# A nanobody against the LprI N-terminal domain protein of Massilia

The target was a lysozyme inhibitor LprI N-terminal domain-containing protein from Massilia, and the binder a nanobody, with each chain numbered sequentially.

Target sequence: MATAPAPAQSDTLAQIKSLIGKAECSSDSQCQILPIGARPCGGPAGYLAWSTAKTPVSDVQALADRYRGEQQERNTRSGMLSDCRAIAPPAVSCRAGSCQLGDALDAR

Starting design: QVQLQESGGGSVQPGGSLTLSCAASGYTDRIAIDGWFRQAPGKENEGVAAIFRLFGVTTYADSVKGRFTISRDNAKDTVYLRMNSLKPEDTAIYYCASWPGSSRRGGTPDYWGQGTQVTVSS

This is the structural model for those sequences.
Amino acid sequence: MATAPAPAQSDTLAQIKSLIGKAECSSDSQCQILPIGARPCGGPAGYLAWSTAKTPVSDVQALADRYRGEQQERNTRSGMLSDCRAIAPPAVSCRAGSCQLGDALDAR
Amino acid sequence: QVQLQESGGGSVQPGGSLTLSCAASGYTDRIAIDGWFRQAPGKENEGVAAIFRLFGVTTYADSVKGRFTISRDNAKDTVYLRMNSLKPEDTAIYYCASWPGSSRRGGTPDYWGQGTQVTVSS
């Protein structure tokens, strides 16, 4: 089997998750949305919640940019197609000391 | 106090181009998201494009992909929507909008401009 470059994307995503850790927070204002990856149709493949209280913005930006580029390259080689989603970002809030996507009240 | 002001609307023929601007005042959050929405007569408000200020990541509605480009000038706190290859279907009031970095309402922007009319007809 030809050596595919797929492992690089998992390494960068793992670095992002390690960097943001538990996304520890004491208030909602510390919680932010991180757009990650890339879809074949454009835009992010998904989102993570992260905390500005413990994680440097520049480090998050650098890794997110790297991962997005890796996924864009992978999408081009594979020819994959996907639906584009609505452009609105998800909510984010501090729950149980960690930043989490979505709002428990909206889930009702 | 946050204020968003759109400009650059007008009338053009099909195939024409326009660039909309949205100047912000009282709002300098570097980790916010800016967007453009539009509402055609008798239709629901629809998202057109969004940009993450910090990451530069952009998203577009399928109907405008490849024709519209969103960008931001951080020094001027101004967001742009460059609209090329305009069609009559693009006729609408265009609103700029923003989600602050810690928005709790997700898909609903917290701040809105007054709107600017774009009309595409011969």
């Amino acid at each position: 089997m030809a050596t595919a470059p797929a492992p690089a994307q998992s390494d960068t995503l793992a670095q992002i998750k390690s960097l943001i850790g538990k996304a520890e927070c004491s208030s909602d204002s510390q919680c932010q949305i991180l757009p990650i990856g890339a879809r074949p149709c454009g835009g992010p493949a998904g989102y993570l919640a992260w905390s500005t209280a413990k994680t440097p913005v520049s480090d998050v930006q650098a890794l997110a940019d790297r991962y997005r580029g890796e996924q864009q390259e992978r999408n081009t080689r594979s020819g994959m197609l996907s639906d584009c989603r609505a452009i609105a970002p998800p909510a984010v809030s501090c729950r149980a000391g960690s930043c989490q996507l979505g709002d428990a009240l909206d889930a009702r | 106090q946050v204020q968003l002001q759109e400009s650059g609307g007008g009338s053009v023929q099909p195939g024409g181009s326009l660039t909309l601007s949205c100047a912000a005042s009282g709002y300098t959050d570097r980790i916010a998201i800016d967007g453009w929405f539009r509402q055609a007569p008798g239709k629901e408000n629809e998202g057109v494009a969004a940009i993450f200020r910090l990451f530069g990541v952009t998203t577009y509605a399928d109907s405008v992909k490849g024709r519209f480009t969103i960008s931001r000038d951080n020094a001027k706190d101004t967001v742009y929507l460059r609209m090329n290859s305009l069609k009559p279907e693009d006729t609408a009031i265009y609103y700029c909008a923003s989600w602050p970095g810690s928005s709790r309402r997700g898909g609903t922007p917290d701040y809105w401009g007054q709107g600017t009319q774009v009309t595409v007809s011969s």

In the starting design, CDR2 laid Phe52, Leu54, Phe55 and Val57 over the target's Pro35 strand and the neighboring helical surface. CDR3 met the target's Pro89 loop and reached across to its Asp28, while CDR1 rested against its Gln32 and Pro89.

All structures and effects described here were computed, and none was measured. Each candidate was built on the working design, the best so far, and its substitutions were carried forward only if it improved on that design.

## The CDR3 arginines and the CDR2 patch

The first candidate carried R105L, at a CDR3 arginine that only grazed the target's Ala91. Once it was made, the binder was predicted to grip more loosely than the starting design. No reliable pose emerged, and so faint an original contact does not explain the loss.

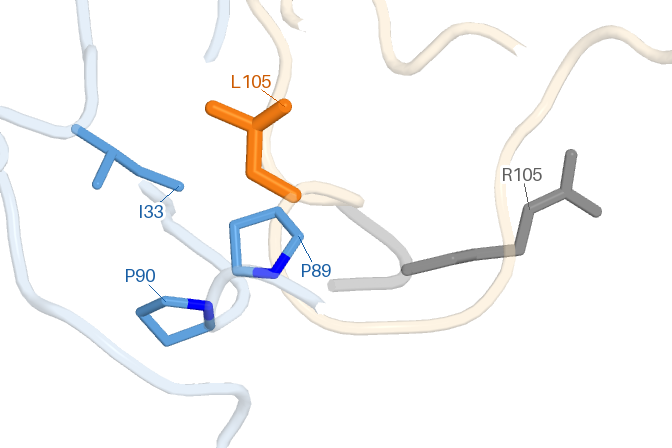
R105L near the target's Ile33, Pro89 and Pro90, with the old side chain gray, the new one orange and target residues blue. These views use one predicted model apiece and draw its polar contacts as dashes; the description keeps to bonds found in a majority of the models.

V57W replaced a CDR2 valine lying against the target's Pro35, Pro44 and Arg68. The prediction was for a far less potent binder, and the complex could not be placed with confidence. Tryptophan was probably too large for a space that valine already occupied.

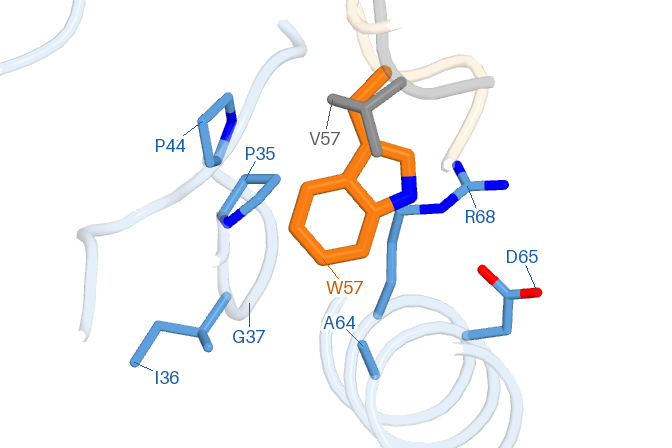
V57W among the target's Pro35, Pro44 and Arg68.

R104Y removed the CDR3 arginine that formed a salt bridge with the target's Asp28. With it in place, predicted binding rose, and this became the working design. The pose shifted, and Tyr104 settled against the target's Pro89 and Pro90, plausibly because aromatic rings stack well on proline. The binder's Phe52 also gained the target's Ile33, while its own Ile33 and Trp99 left Pro89, so the benefit may have come from the rearrangement as a whole.

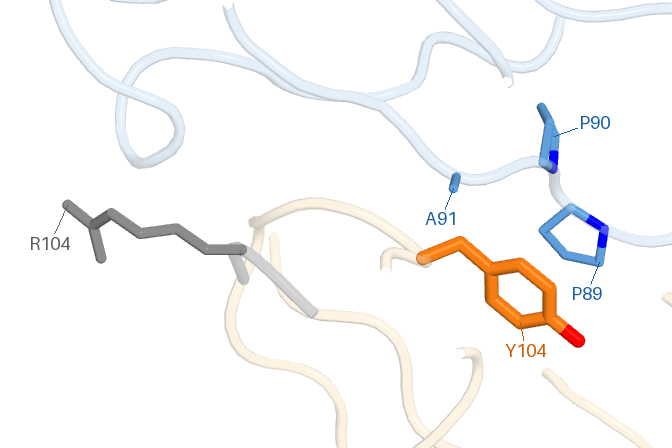
R104Y beside the target's Pro89, Pro90 and Ala91.

## CDR1 and the Gln32 surface

I31F changed a CDR1 isoleucine that leaned on the target's Gln32. The binder's modelled hold tightened, and the substitution was kept. In another shift of pose, Phe31 retained Gln32 and reached the target's Trp50, Thr52 and Val57, while the binder's Ile33 regained Pro89. The ring likely covered a largely nonpolar patch beyond isoleucine's reach.

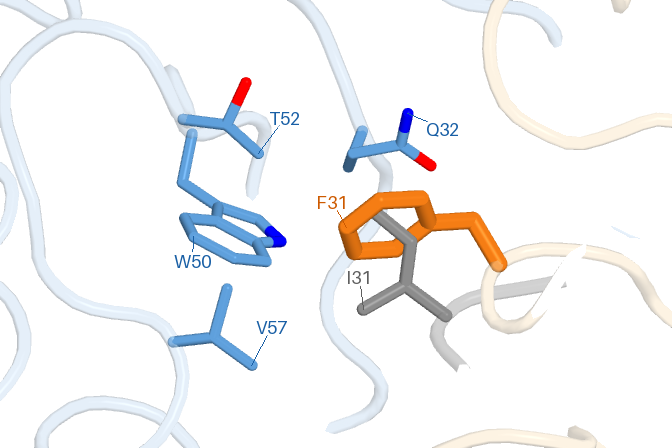
I31F with the target's Gln32, Trp50, Thr52 and Val57.

## Around the Ile87 to Val92 stretch

R105L was tried again on the new working design, where Arg105 still only brushed the target's Ala91. It weakened the predicted interaction. Leu105 made just glancing contact with Ala91 and Val92, and the binder's Trp99 lost the target's Ala88. Leucine apparently found little to bury itself against.

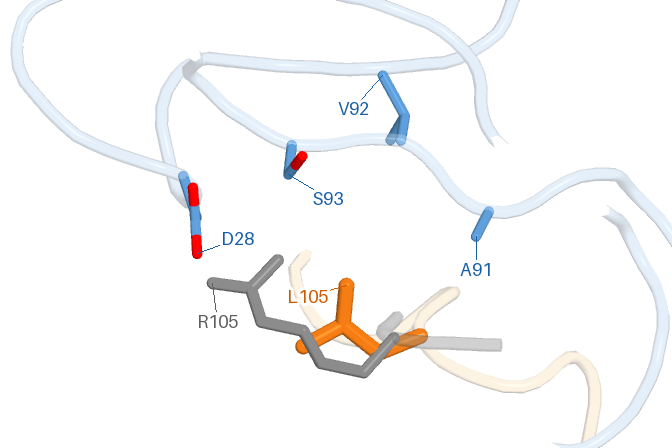
R105L near the target's Asp28, Ala91, Val92 and Ser93.

A50S added a hydroxyl to a CDR2 alanine that just reached the target's Ile87. Taken on its own, it appeared neutral for predicted binding and was not adopted. Ser50 found no stable partner, which may be why so little changed.

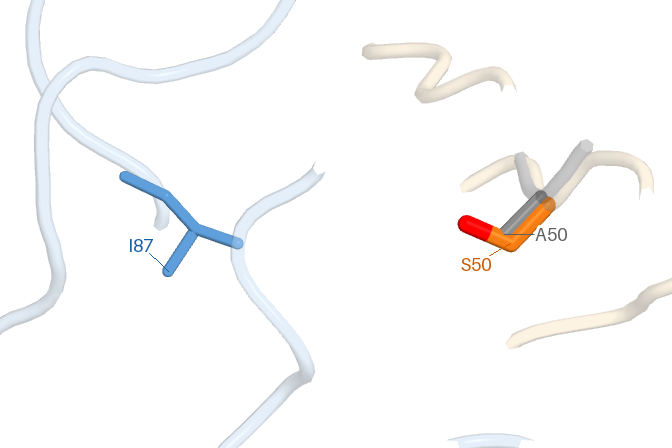
A50S beside the target's Ile87.

The next candidate combined F31T and G101D. Phe31 had covered the target's Gln32, Trp50, Thr52 and Val57, and Gly101 in CDR3 had skimmed its Cys31 and Gln32. Once both were made, the expected grip was far looser, with no dependable pose. Losing the ring or pressing a charge against the target's strand could each have been responsible.

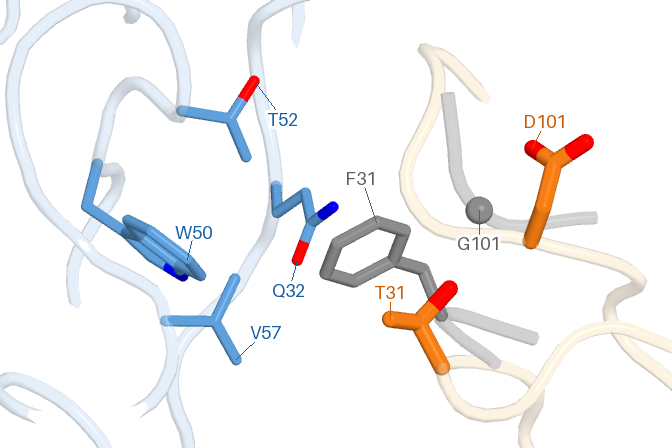
F31T and G101D, with the target's Gln32, Trp50, Thr52 and Val57.

A50S then returned alongside Y104R. Ala50 had been in light contact with the target's Ile87, and Tyr104 by now only skirted Pro90, Ala91 and Val92. The pair rendered the binder more potent in the prediction, and both were carried forward. Ser50 hydrogen-bonded to the Ile87 backbone, Arg104 restored the Asp28 salt bridge, and the binder's Thr59 moved from the target's Pro44 to its Arg85.

A50S alone had been neutral, which suggests that the arginine drove the gain or that the two cooperated. Tyrosine's earlier advantage had perhaps faded when the pose moved it off the prolines.

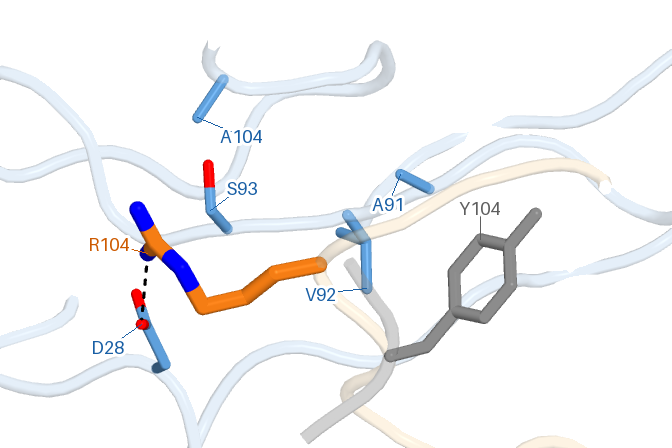
Y104R with the target's Asp28, Ala91, Val92 and Ser93.

W99Y and G106F were made together in CDR3, where Trp99 rested on the target's Ala88 and Pro89, and the Gly106 backbone hydrogen-bonded to its Asp103. With these in place, predicted binding fell sharply. Tyr99 kept only Pro89, Phe106 lay on Pro89 and Pro90 without the Asp103 bond, and the binder's Ser50 and Thr59 lost Ile87 and Arg85, respectively. The new ring may have displaced the loop, though the smaller side chain at 99 could share the blame.

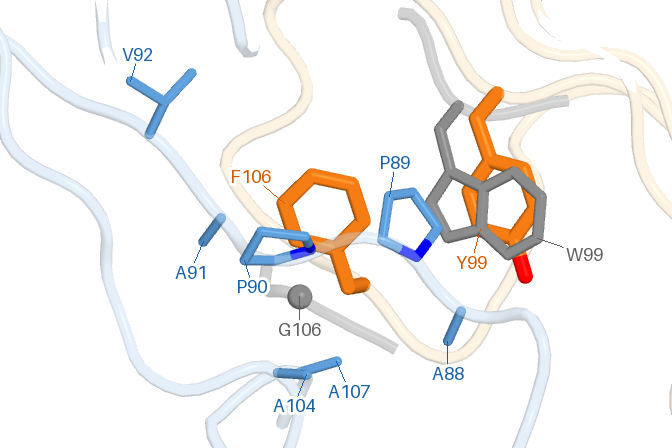
G106F and W99Y around the target's Ala88, Pro89 and Pro90.

## Backbone contacts and aromatic anchors

F55P and S103Y changed a CDR2 phenylalanine nestled among the target's Leu34, Pro35, Val60 and Gln61, and a CDR3 serine paired backbone to backbone with its Val92. The computed hold loosened greatly, and no trustworthy pose remained. Proline probably left the hydrophobic patch uncovered and strained CDR2, while tyrosine may have disturbed the backbone pairing.

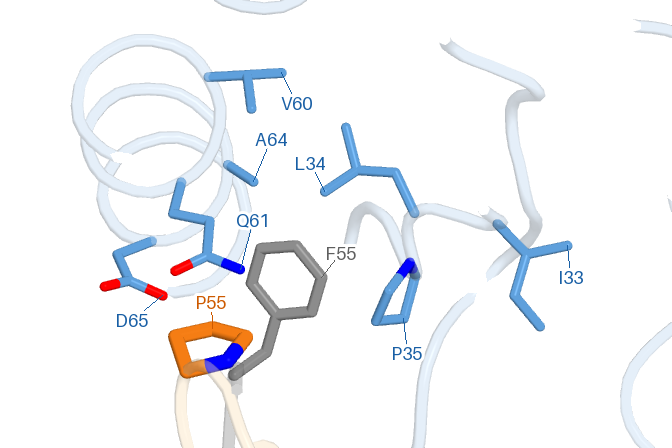
F55P among the target's Leu34, Pro35, Val60 and Gln61.

R105S and G106W altered neighbors in CDR3, an arginine lightly touching the target's Ala91 and Asp103 and the glycine bonded to Asp103. They greatly weakened the predicted interaction. Ser105 made no lasting contact, and Trp106 spread over Pro89, Pro90 and Ala91 without the Asp103 bond. Both candidates with a ring at 106 fared poorly despite new packing, hinting that the loop needed glycine's size or flexibility, although neither isolated that change.

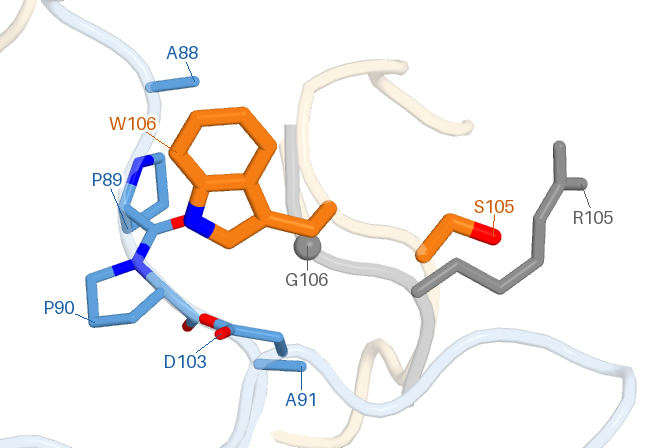
G106W and R105S near the target's Pro89, Pro90, Ala91 and Asp103.

W99M and R105K replaced the tryptophan on the target's Ala88 and Pro89 and the arginine near its Ala91 and Asp103. Taken together, they appeared to disfavor binding in the model. Met99 held only Pro89, Lys105 grazed only Ala91, and the binder's Ser50, Phe52 and Thr59 each lost a contact. Methionine presumably could not match tryptophan's broad face, but lysine may also have contributed.

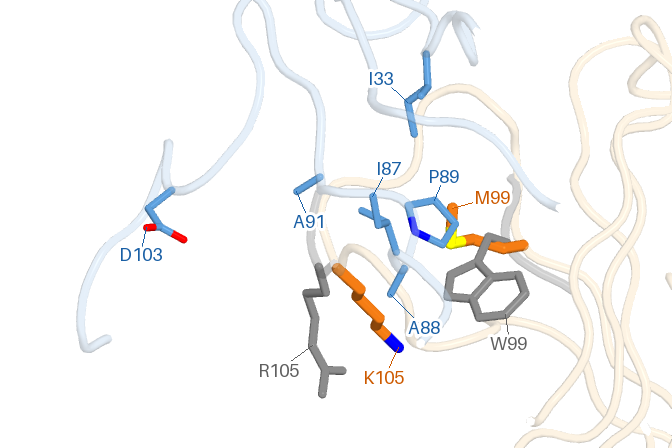
W99M and R105K near the target's Ala88, Pro89, Ala91 and Asp103.

S50A and G101S took away the hydroxyl bonded to the target's Ile87 backbone and added a side chain where Gly101 skimmed Cys31, Gln32, Ile33 and Val92. Once they were made, the binder was expected to grip more loosely than the working design. Ala50 merely brushed Ile87, Ser101 stayed near only Cys31 and Gln32, and the binder's Thr59 slid back from Arg85 to Pro44. Either the missing bond or crowding at 101 could account for this.

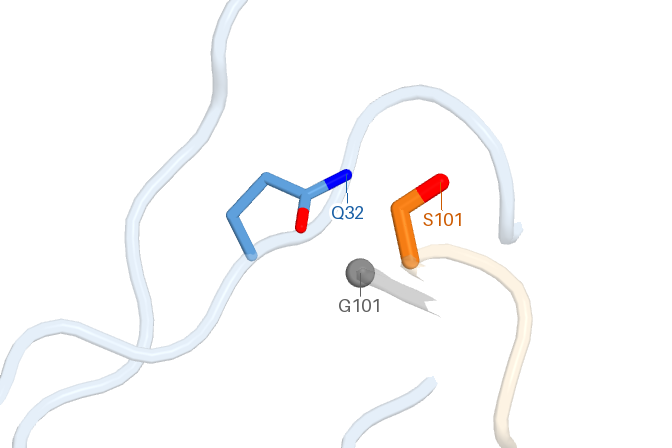
G101S beside the target's Gln32.

W99L and R104K exchanged the tryptophan over the target's Ala88 and Pro89 and the arginine paired with its Asp28. The result was a binder predicted to be less potent. Lys104 preserved the salt bridge, but Leu99 missed Ala88, the Ser50 bond disappeared, and Thr59 came away from the target's Arg85 and Ile87. This echoed the other replacements of Trp99 and made leucine the likelier cause, without clearing lysine.

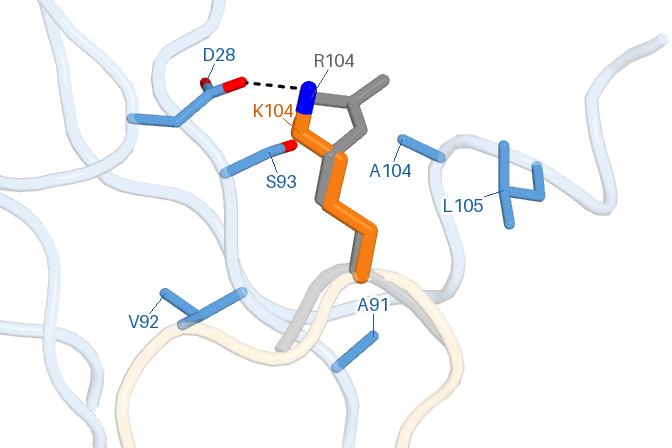
R104K with the target's Asp28, Ala91 and Val92.

## CDR2 from Pro35 to Arg85

F55D put a carboxylate in place of the ring lying on the target's Leu34, Pro35, Val60 and Gln61. With it in place, computed binding fell steeply, and the pose became uncertain. This lone substitution pointed to Phe55 as an anchor, probably because a short, charged side chain neither covers nonpolar surface nor tolerates burial against it.

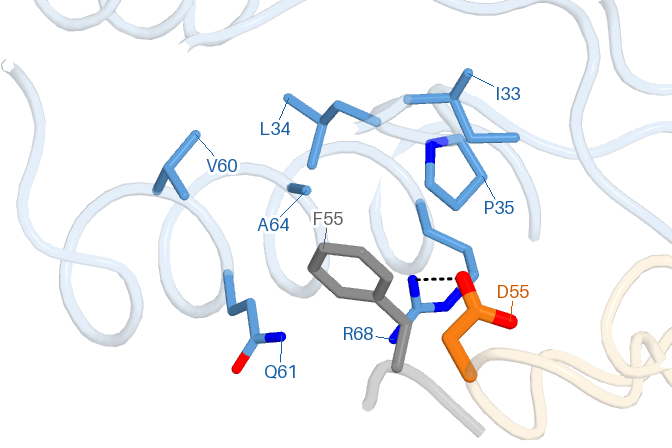
F55D among the target's Leu34, Pro35, Val60 and Gln61.

F52I and R105H changed the CDR2 ring on the target's Ile33, Pro35 and Tyr47, and the arginine at the edge of its Ala91 and Asp103. The binder's predicted hold loosened. Ile52 retained only Pro35, and His105 made only faint contacts. The binder's Leu54 and Phe55 gained some packing, but Ser50, Thr59 and Asp62 lost contacts along the target's Cys84 to Ile87 loop. Reduced coverage at 52 is a plausible cause, though histidine's share is unknown.

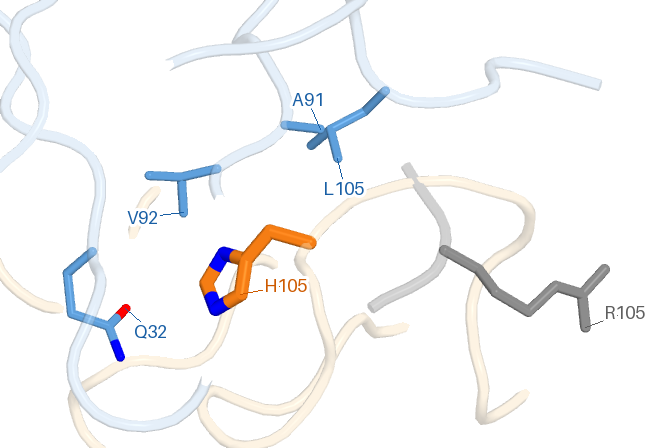
R105H near the target's Gln32, Ala91 and Val92.

T59Y enlarged a CDR2 threonine tucked against the target's Gly43, Arg85 and Ile87. It weakened the modelled interaction by a large margin. Tyr59 lay on Ala86 instead, the Ser50 hydrogen bond broke, and Trp99 lost Ala88. The ring probably did not fit threonine's niche and pushed the binder away from this loop.

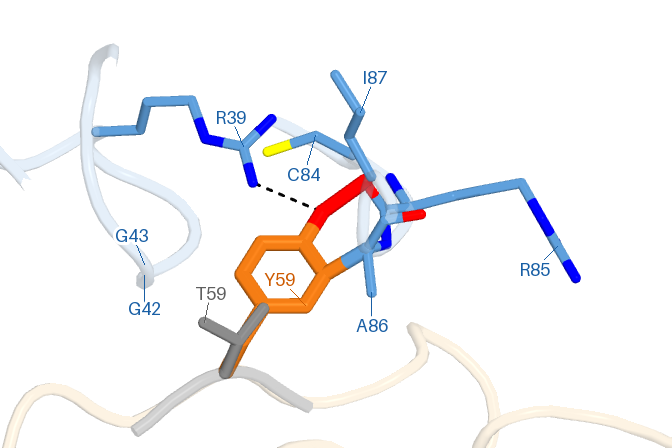
T59Y among the target's Gly43, Arg85, Ala86 and Ile87.

## What the target wants from a binder

The best design was the one reached with A50S and Y104R. Since position 104 had returned to arginine, it differed from the start only by I31F and A50S, yet it was predicted to bind far better, with a confidently modelled interface.

Final design: QVQLQESGGGSVQPGGSLTLSCAASGYTDRFAIDGWFRQAPGKENEGVASIFRLFGVTTYADSVKGRFTISRDNAKDTVYLRMNSLKPEDTAIYYCASWPGSSRRGGTPDYWGQGTQVTVSS

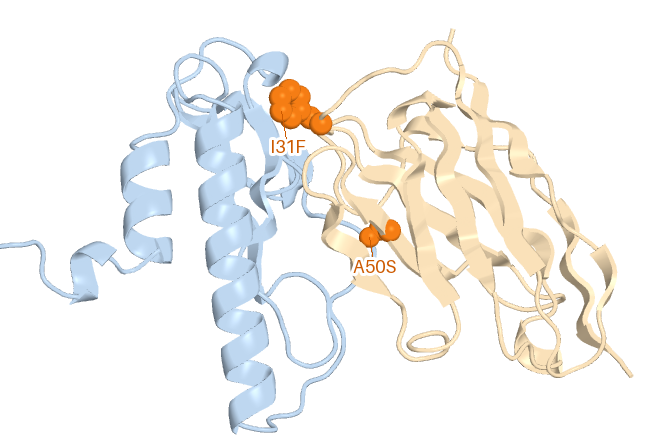
The final complex, with the target pale blue, the binder pale orange and the side chains that differ from the start as orange spheres.

The predictions favor aromatic side chains on the target's nonpolar surfaces. The clearest cases are the binder's Phe31, against Gln32, Trp50, Thr52 and Val57, and its Phe55, against Leu34, Pro35 and Val60. Phe52 over Pro35 and Tyr47, and Trp99 over Ala88 and Pro89, also look worth keeping, though they were only replaced in paired substitutions.

Between these anchors, the predictions favor compact residues at binder positions 57 and 59 and, more tentatively, glycine at 101 and 106. The preferred polar contacts in the final pose are Ser50 to the target's Ile87 backbone and Arg104 to its Asp28, along with CDR3 backbone bonds to its Pro89, Val92 and Asp103. No candidate that replaced Arg105 improved, although its sparse contacts do not show why.

The changes to avoid, on these predictions, are large rings at 57, 59 and probably 106, a negative charge at 55, and smaller replacements for the aromatic anchors.